# Recognition of PasA by a nanobody

This site on PasA, a protein from Haliea, mixes nonpolar side chains with acidic and amide groups across helices and loops. A binder must cover the nonpolar surface while compensating any polar groups that it separates from water.

Target sequence: MSSLRGQANHALYLGRILLQSWEQAQGAESLPAHLLAQAFGPAVRQHLLRAYGWFLLDLQKPAQLPAEPPACVAALPPTAPGKAQPAELTEFAQLEADGWLAPLLQEPGTETPRRSEGSLAATASGLPDRTELQSIADRLDAAFSRMGDLLDEC

Starting nanobody: QVQLVESGGGLVQAGGSLRLSCAASGYSISTYTMGWYRQAPGKERELVAGITAGVPITYYADSVKGRFTISRDNAKNTVYLQMNSLKPEDTAVYYCAARSESRSFRRYWGQGTQVTVSS

Computed backbone of the complex, before any changes:
């Protein structure tokens, strides 16, 4: 049976496969880094967004599943009458707005006014590079593991 | 096409209150996550408060919890930030932001409104 948690982990795994291939291609130094980012970045981003969406559904456990995973907390289906929203959704909504999820939720090619360090964060495109996407994947994995342990203890 | 206009900023003494408004035009905010951000001189823009569309979840920076309240009025296409117990460190330009729920995540920013809290 394909569980919501299983779907989240599968999508994360697909993103990790691409991140590994991207790292190998960078190490080969046969192609410009910019072209590799164009080739891999959007696909990795899409897989990570889907992983996150399935994870959000697993947290909420709605009575009816949408056809596609939500892109963010705000896109979750309505909570069933009489059921409280999981408190964890507030944490993730804040991470989307001003945390490690924010780069995943940026429209490609738009200004990114919240980049604070000024180095890699000051890239002209505003899109995450491989290192940033790898960090997001690692944080999603940690979040899935932490919340999975809590949900299993119920 | 979405335009956001902040108002309600100004000078206030510490301990005082202000209410910021963000009027949107071009689109309905009912499907957007709305937020207030602030930027003090020499600092990075930081989240102050946010409110999601649909399933309303509010969230706040730790520095403002208990003092600030975000709300939205979809009928007036407006978002508010009620700021109470203001401190000099709240001095900043406050920006309203709207983020689409779609996978494009198109984001719109206002021009900002100055809030100055005198000691």
């Amino acid at each position: 049976m394909s569980s919501l948690r299983g779907q989240a982990n599968h999508a994360l795994y697909l993103g990790r496969i691409l991140l590994q291939s991207w790292e190998q291609a960078q190490g080969a130094e046969s192609l410009p880094a910019h072209l590799l980012a164009q080739a891999f970045g959007p696909a990795v981003r899409q897989h990570l967004l889907r992983a996150y969406g399935w994870f959000l559904l697993d947290l909420q456990k709605p009575a009816q599943l949408p056809a596609e995973p939500p892109a963010c907390v705000a896109a979750l289906p309505p909570t069933a009458p009489g059921k409280a929203q999981p408190a964890e959704l507030t944490e993730f909504a804040q991470l989307e707005a001003d945390g490690w999820l924010a780069p995943l939720l940026q429209e490609p090619g738009t200004e990114t006014p919240r980049r604070s360090e000024g180095s890699l964060a000051a890239t002209a495109s505003g899109l995450p590079d491989r290192t940033e996407l790898q960090s997001i994947a690692d944080r999603l994995d940690a979040a899935f593991s932490r919340m999975g342990d809590l949900l299993d203890e119920c | 096409q979405v335009q956001l206009v902040e108002s309600g900023g100004g000078l206030v003494q510490a301990g005082g209150s202000l209410r910021l408004s963000c009027a949107a035009s071009g689109y309905s905010i009912s499907t957007y996550t709305m937020g207030w951000y602030r930027q003090a001189p020499g600092k990075e823009r930081e989240l102050v408060a946010g409110i999601t569309a649909g399933v309303p979840i509010t969230y706040y920076a730790d520095s403002v919890k208990g003092r600030f309240t975000i709300s939205r009025d979809n009928a007036k296409n407006t978002v508010y930030l009620q700021m109470n117990s203001l401190k000099p460190e709240d001095t900043a330009v406050y920006y309203c932001a709207a983020r689409s729920e779609s996978r494009s995540f198109r984001r719109y920013w206002g021009q900002g409104t100055q809030v100055t809290v005198s000691s």

Numbering is sequential along each chain and follows no antibody scheme. All structures and binding outcomes here are computed, and none comes from an experiment.

At the start, the binder's CDR2 residues I57 and Y59 lie against the target's helical stretch from L89 to A97, flanked by framework contacts. In CDR3, F105 meets a nonpolar patch, while R99 and R106 form salt bridges with target E96 and E107, respectively. Each variant is made from, and compared with, the best design so far, called the baseline.

## S104->G

S104, in CDR3, only grazes target E107. Its replacement by glycine appears beneficial to predicted binding and is carried forward. G104 lightly touches target L105, Q106 and E107, while binder F105 loses its packing against target L49. Glycine may let the loop adopt a less strained conformation.

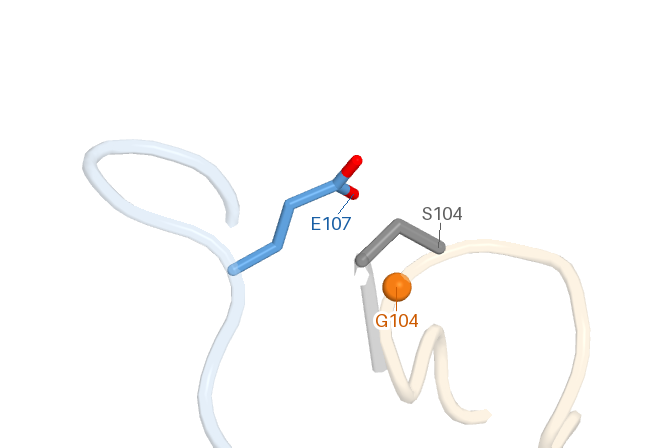
S104->G beside target E107, with the old side chain in gray, the new residue in orange and the target in blue. Only one of the repeated predictions is pictured each time, with dashes for its possible hydrogen bonds; the discussion ignores those that don't recur across predictions.

## T31->G/R106->K

Neither T31, in CDR1, nor R106 holds a steady target contact in the new baseline. The predicted call for this pair is greatly reduced binding. No reliable bound arrangement emerges, and the contacts do not explain the loss.

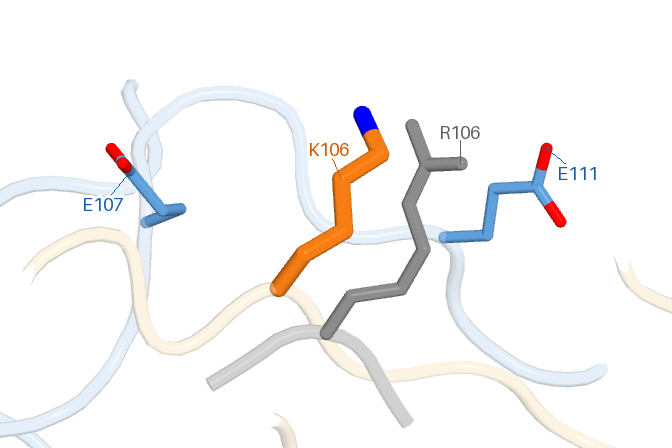
R106->K with target E107 and E111.

## Y59->N/R107->K

Y59 rests on target A93, Q94 and A97, and R107, in CDR3, brushes target E96, A97 and E111. With both substitutions, the binder is expected to bind much less avidly. Its placement becomes uncertain. Losing the aromatic ring is a plausible cause, but the lysine may also contribute.

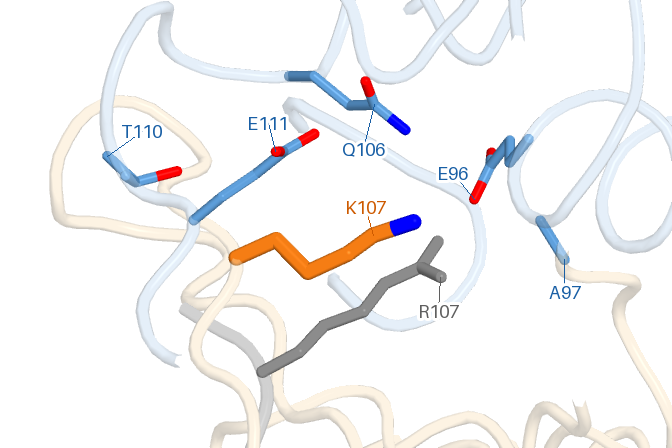
R107->K with target E96, A97, Q106, T110 and E111.

## Y59->F

This substitution removes only the hydroxyl from the ring lying on target A93, Q94 and A97. It increases predicted affinity and joins the baseline. F59 keeps the same partners, and binder L47 gains packing against target Q94. The ring probably supplies the useful contact, while the hydroxyl may cost more to desolvate than it returns.

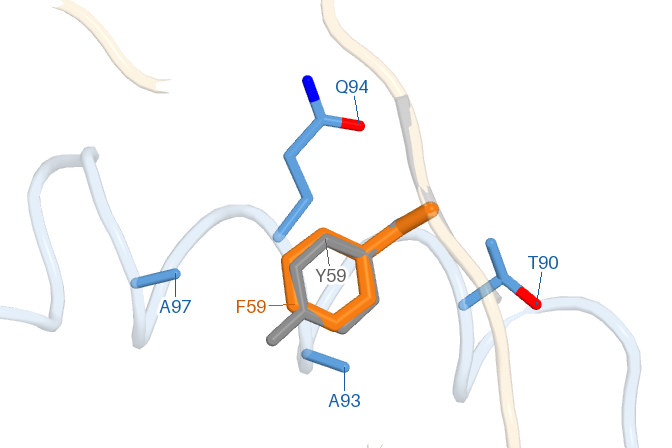
Y59->F with target T90, A93, Q94 and A97.

## V55->H

V55, in CDR2, makes only glancing contact with target Q85. Histidine here appears highly detrimental to predicted binding. H55 does pack against Q85, but the binder shifts on the target, suggesting that the larger ring is accommodated at the expense of the overall fit.

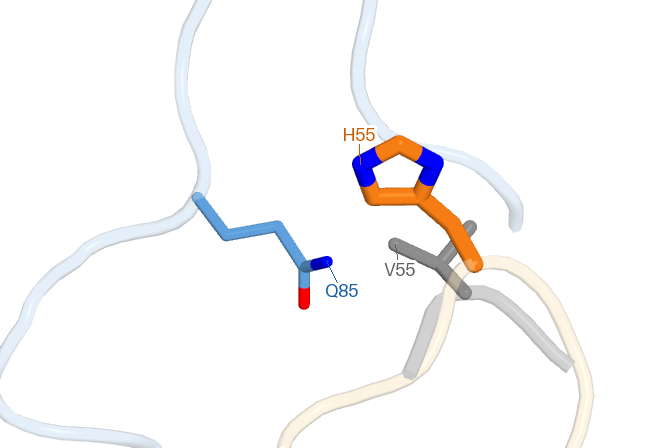
V55->H with target Q85.

## F105->V

Binder F105 lies against target A71, C72 and L105. For valine, the prediction is sharply reduced binding. The complex is no longer well defined, perhaps because a short, branched side chain cannot span the patch that the ring covers.

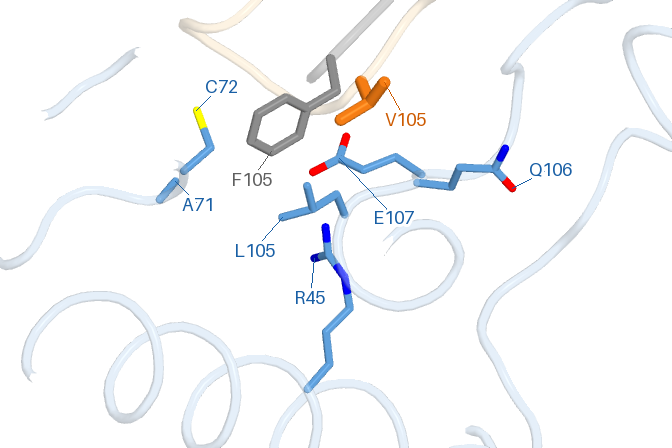
F105->V with target R45, A71, C72 and L105 to E107.

## T58->R/S100->D

T58, in CDR2, skims target T90, and S100, in CDR3, has no persistent target contact. With this pair, the model suggests that the binder may well bind more avidly, and both substitutions are kept. R58 still only skims T90 and D100 finds no steady partner, but binder E101 gains packing against target C72. An indirect effect on loop shape or electrostatics is possible, though neither substitution can be credited alone.

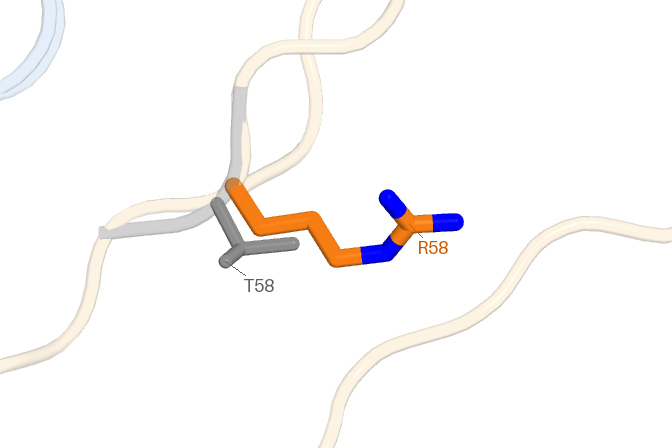
T58->R, with no target residue close enough to be drawn.

## F59->S

F59 covers target A93, Q94 and A97. Changing it to serine greatly decreases predicted affinity, leaving no dependable binding geometry. Together with the result for phenylalanine, this suggests that the helix face needs a broad nonpolar partner.

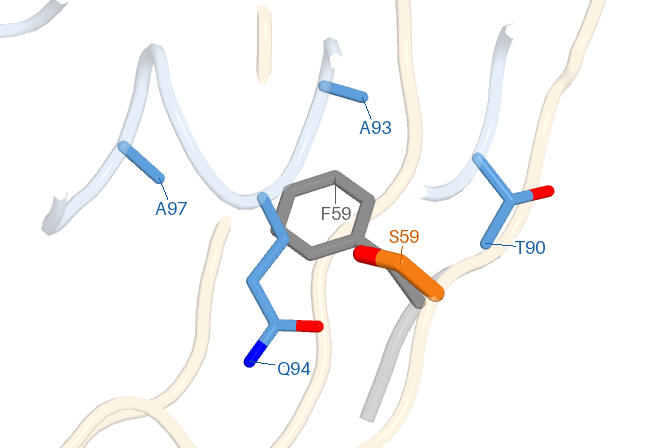
F59->S with target T90, A93, Q94 and A97.

## F105->Y/R106->H

F105 contacts target A71, C72 and L105, while R106 now just reaches target E111. The pair appears detrimental to predicted binding. Y105 retains the ring's partners, and H106 has no steady contact. Elsewhere, binder E101 loses its packing against target C72, and binder R107 loses a hydrogen bond to the backbone of target E96. Either substitution could be unsettling CDR3.

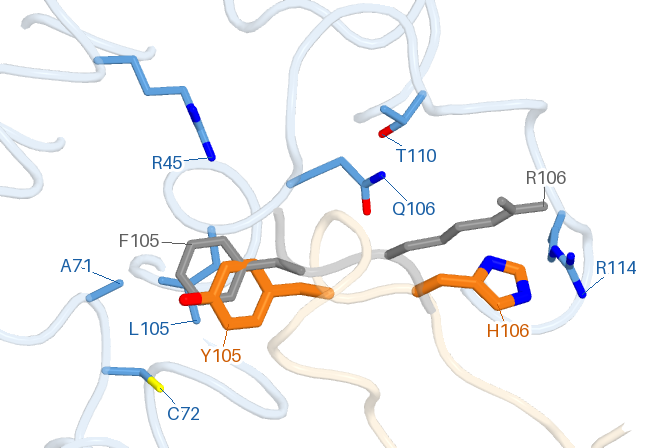
F105->Y/R106->H with target residues including A71, C72, L105 and T110.

## R99->Y

R99 forms the salt bridge with target E96. The predicted call for tyrosine is much weaker binding. The binder cannot be placed with confidence, plausibly because a rigid, neutral ring cannot replace arginine opposite a carboxylate.

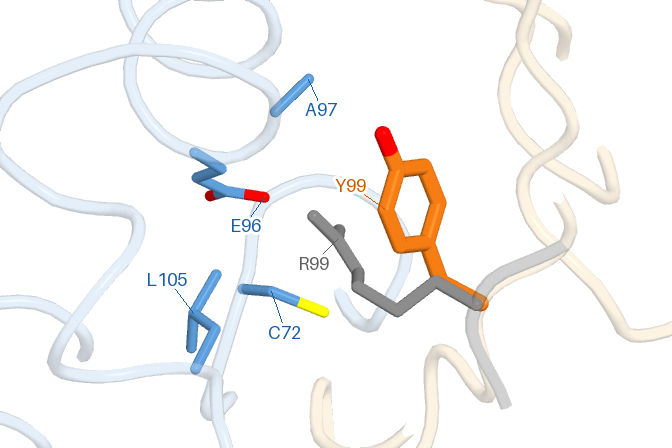
R99->Y overlaid on the baseline pose, with target C72, E96, A97 and L105.

## F105->L

Leucine replaces the ring resting on target A71, C72 and L105. With this change, the binder is expected to bind less avidly. Of those partners, the new side chain keeps only target L105, and binder R107 loses its hydrogen bond to the backbone of target E96. Hydrophobicity alone seems insufficient without the ring's reach and flat shape.

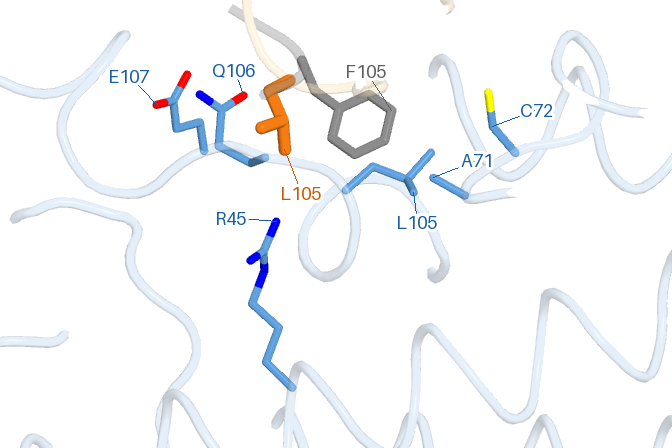
F105->L with target R45, A71, C72 and L105 to E107.

## R99->K

Lysine preserves the positive charge with which R99 pairs with target E96. The change greatly decreases predicted affinity, and no well-defined complex results. Charge alone is probably inadequate: arginine reaches farther, and its planar guanidinium group can hydrogen-bond to both oxygens of a carboxylate.

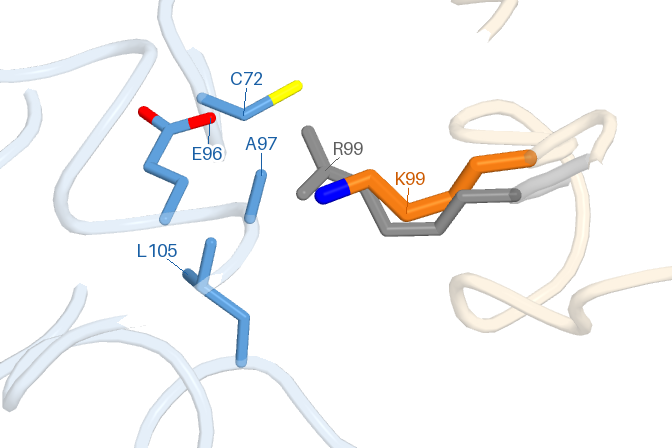
R99->K with target C72, E96, A97 and L105.

## F105->I

Isoleucine puts a β-branched side chain where F105 meets target A71, C72 and L105. It appears detrimental to predicted binding. I105 packs only against target L105 and adds a backbone-to-backbone hydrogen bond with target E107. That bond apparently fails to repay the lost packing against A71 and C72.

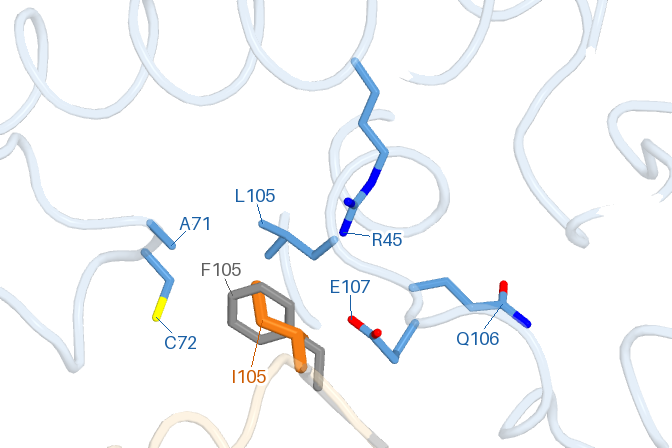
F105->I with target R45, A71, C72 and L105 to E107.

## F105->G/R107->G

F105 occupies its nonpolar patch, and R107 hydrogen-bonds to the backbone of target E96 and A97. Removing both side chains is predicted to reduce binding severely. No reliable placement remains. Lost packing, lost hydrogen bonds and greater loop flexibility could all contribute.

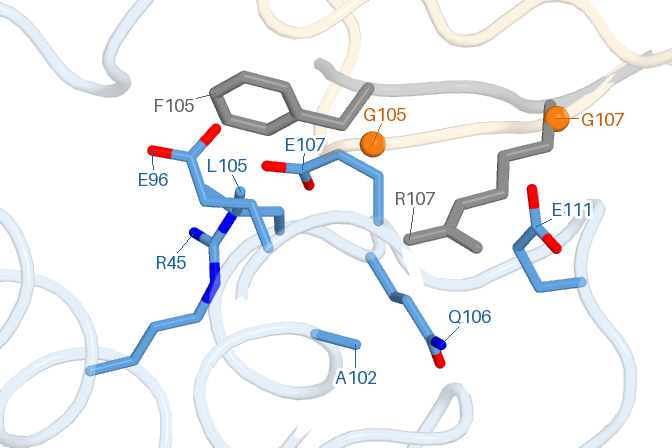
F105->G/R107->G overlaid on the baseline pose, with target residues including E96, A102, L105 and E107.

## E101->D

E101, in CDR3, lies against target C72 and A74. With aspartate, the model suggests that the binder may well bind more avidly, and this variant becomes the baseline. D101 has the same partners, so the contacts do not explain the gain. A shorter side chain may give up less conformational freedom on binding.

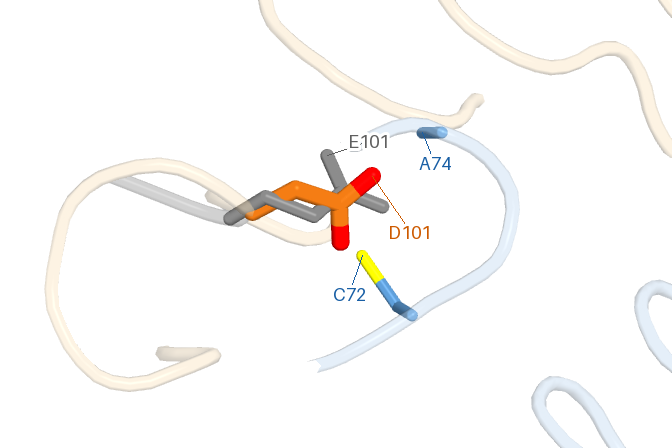
E101->D with target C72 and A74.

## R99->M

Methionine places a long, uncharged side chain where R99 pairs with target E96. The change greatly decreases predicted affinity, and the bound geometry is unresolved. As with tyrosine and lysine, loss of the guanidinium group is the likely cause.

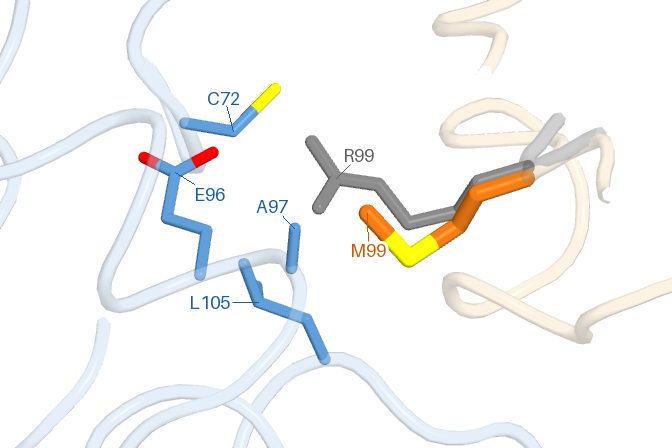
R99->M overlaid on the baseline pose, with target C72, E96, A97 and L105.

## The resulting design

The best design carries T58->R/Y59->F/S100->D/E101->D/S104->G. It is predicted to bind far better than the starting nanobody, with a confidently modelled interface.

Final sequence: QVQLVESGGGLVQAGGSLRLSCAASGYSISTYTMGWYRQAPGKERELVAGITAGVPIRFYADSVKGRFTISRDNAKNTVYLQMNSLKPEDTAVYYCAARDDSRGFRRYWGQGTQVTVSS

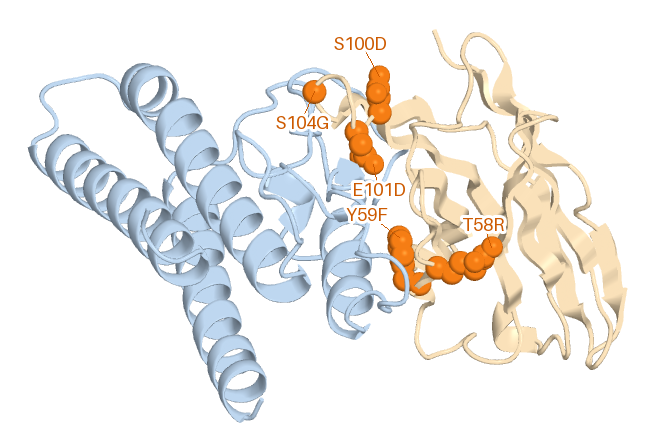
The final complex, with the target in pale blue, the binder in pale orange and the side chains that differ from the start as orange spheres.

## What PasA asks of a binder

The predictions favor two aromatic anchors and a specific ion pair. Phenylalanine suits binder position 59, against target A93, Q94 and A97, and position 105, against target A71, C72 and L105. Opposite target E96, position 99 favors arginine over every replacement tried.

Around these, binder R107 hydrogen-bonds to the backbone of target E96 and L105, and binder I57 covers target L89 and T90. The framework also takes part, although it is never varied: Y37, L47 and Y60 engage target Q94, A97 and D98 between them, and binder R45 and W109 meet target P113.

In the binder's loops, the predictions also favor aspartate at 101, glycine at 104, and R58 with D100 as a pair. They disfavor serine at 59, aliphatic side chains at 105 and histidine at 55. R106 and R107 are safest retained, though they are changed only alongside other residues and their individual worth remains uncertain.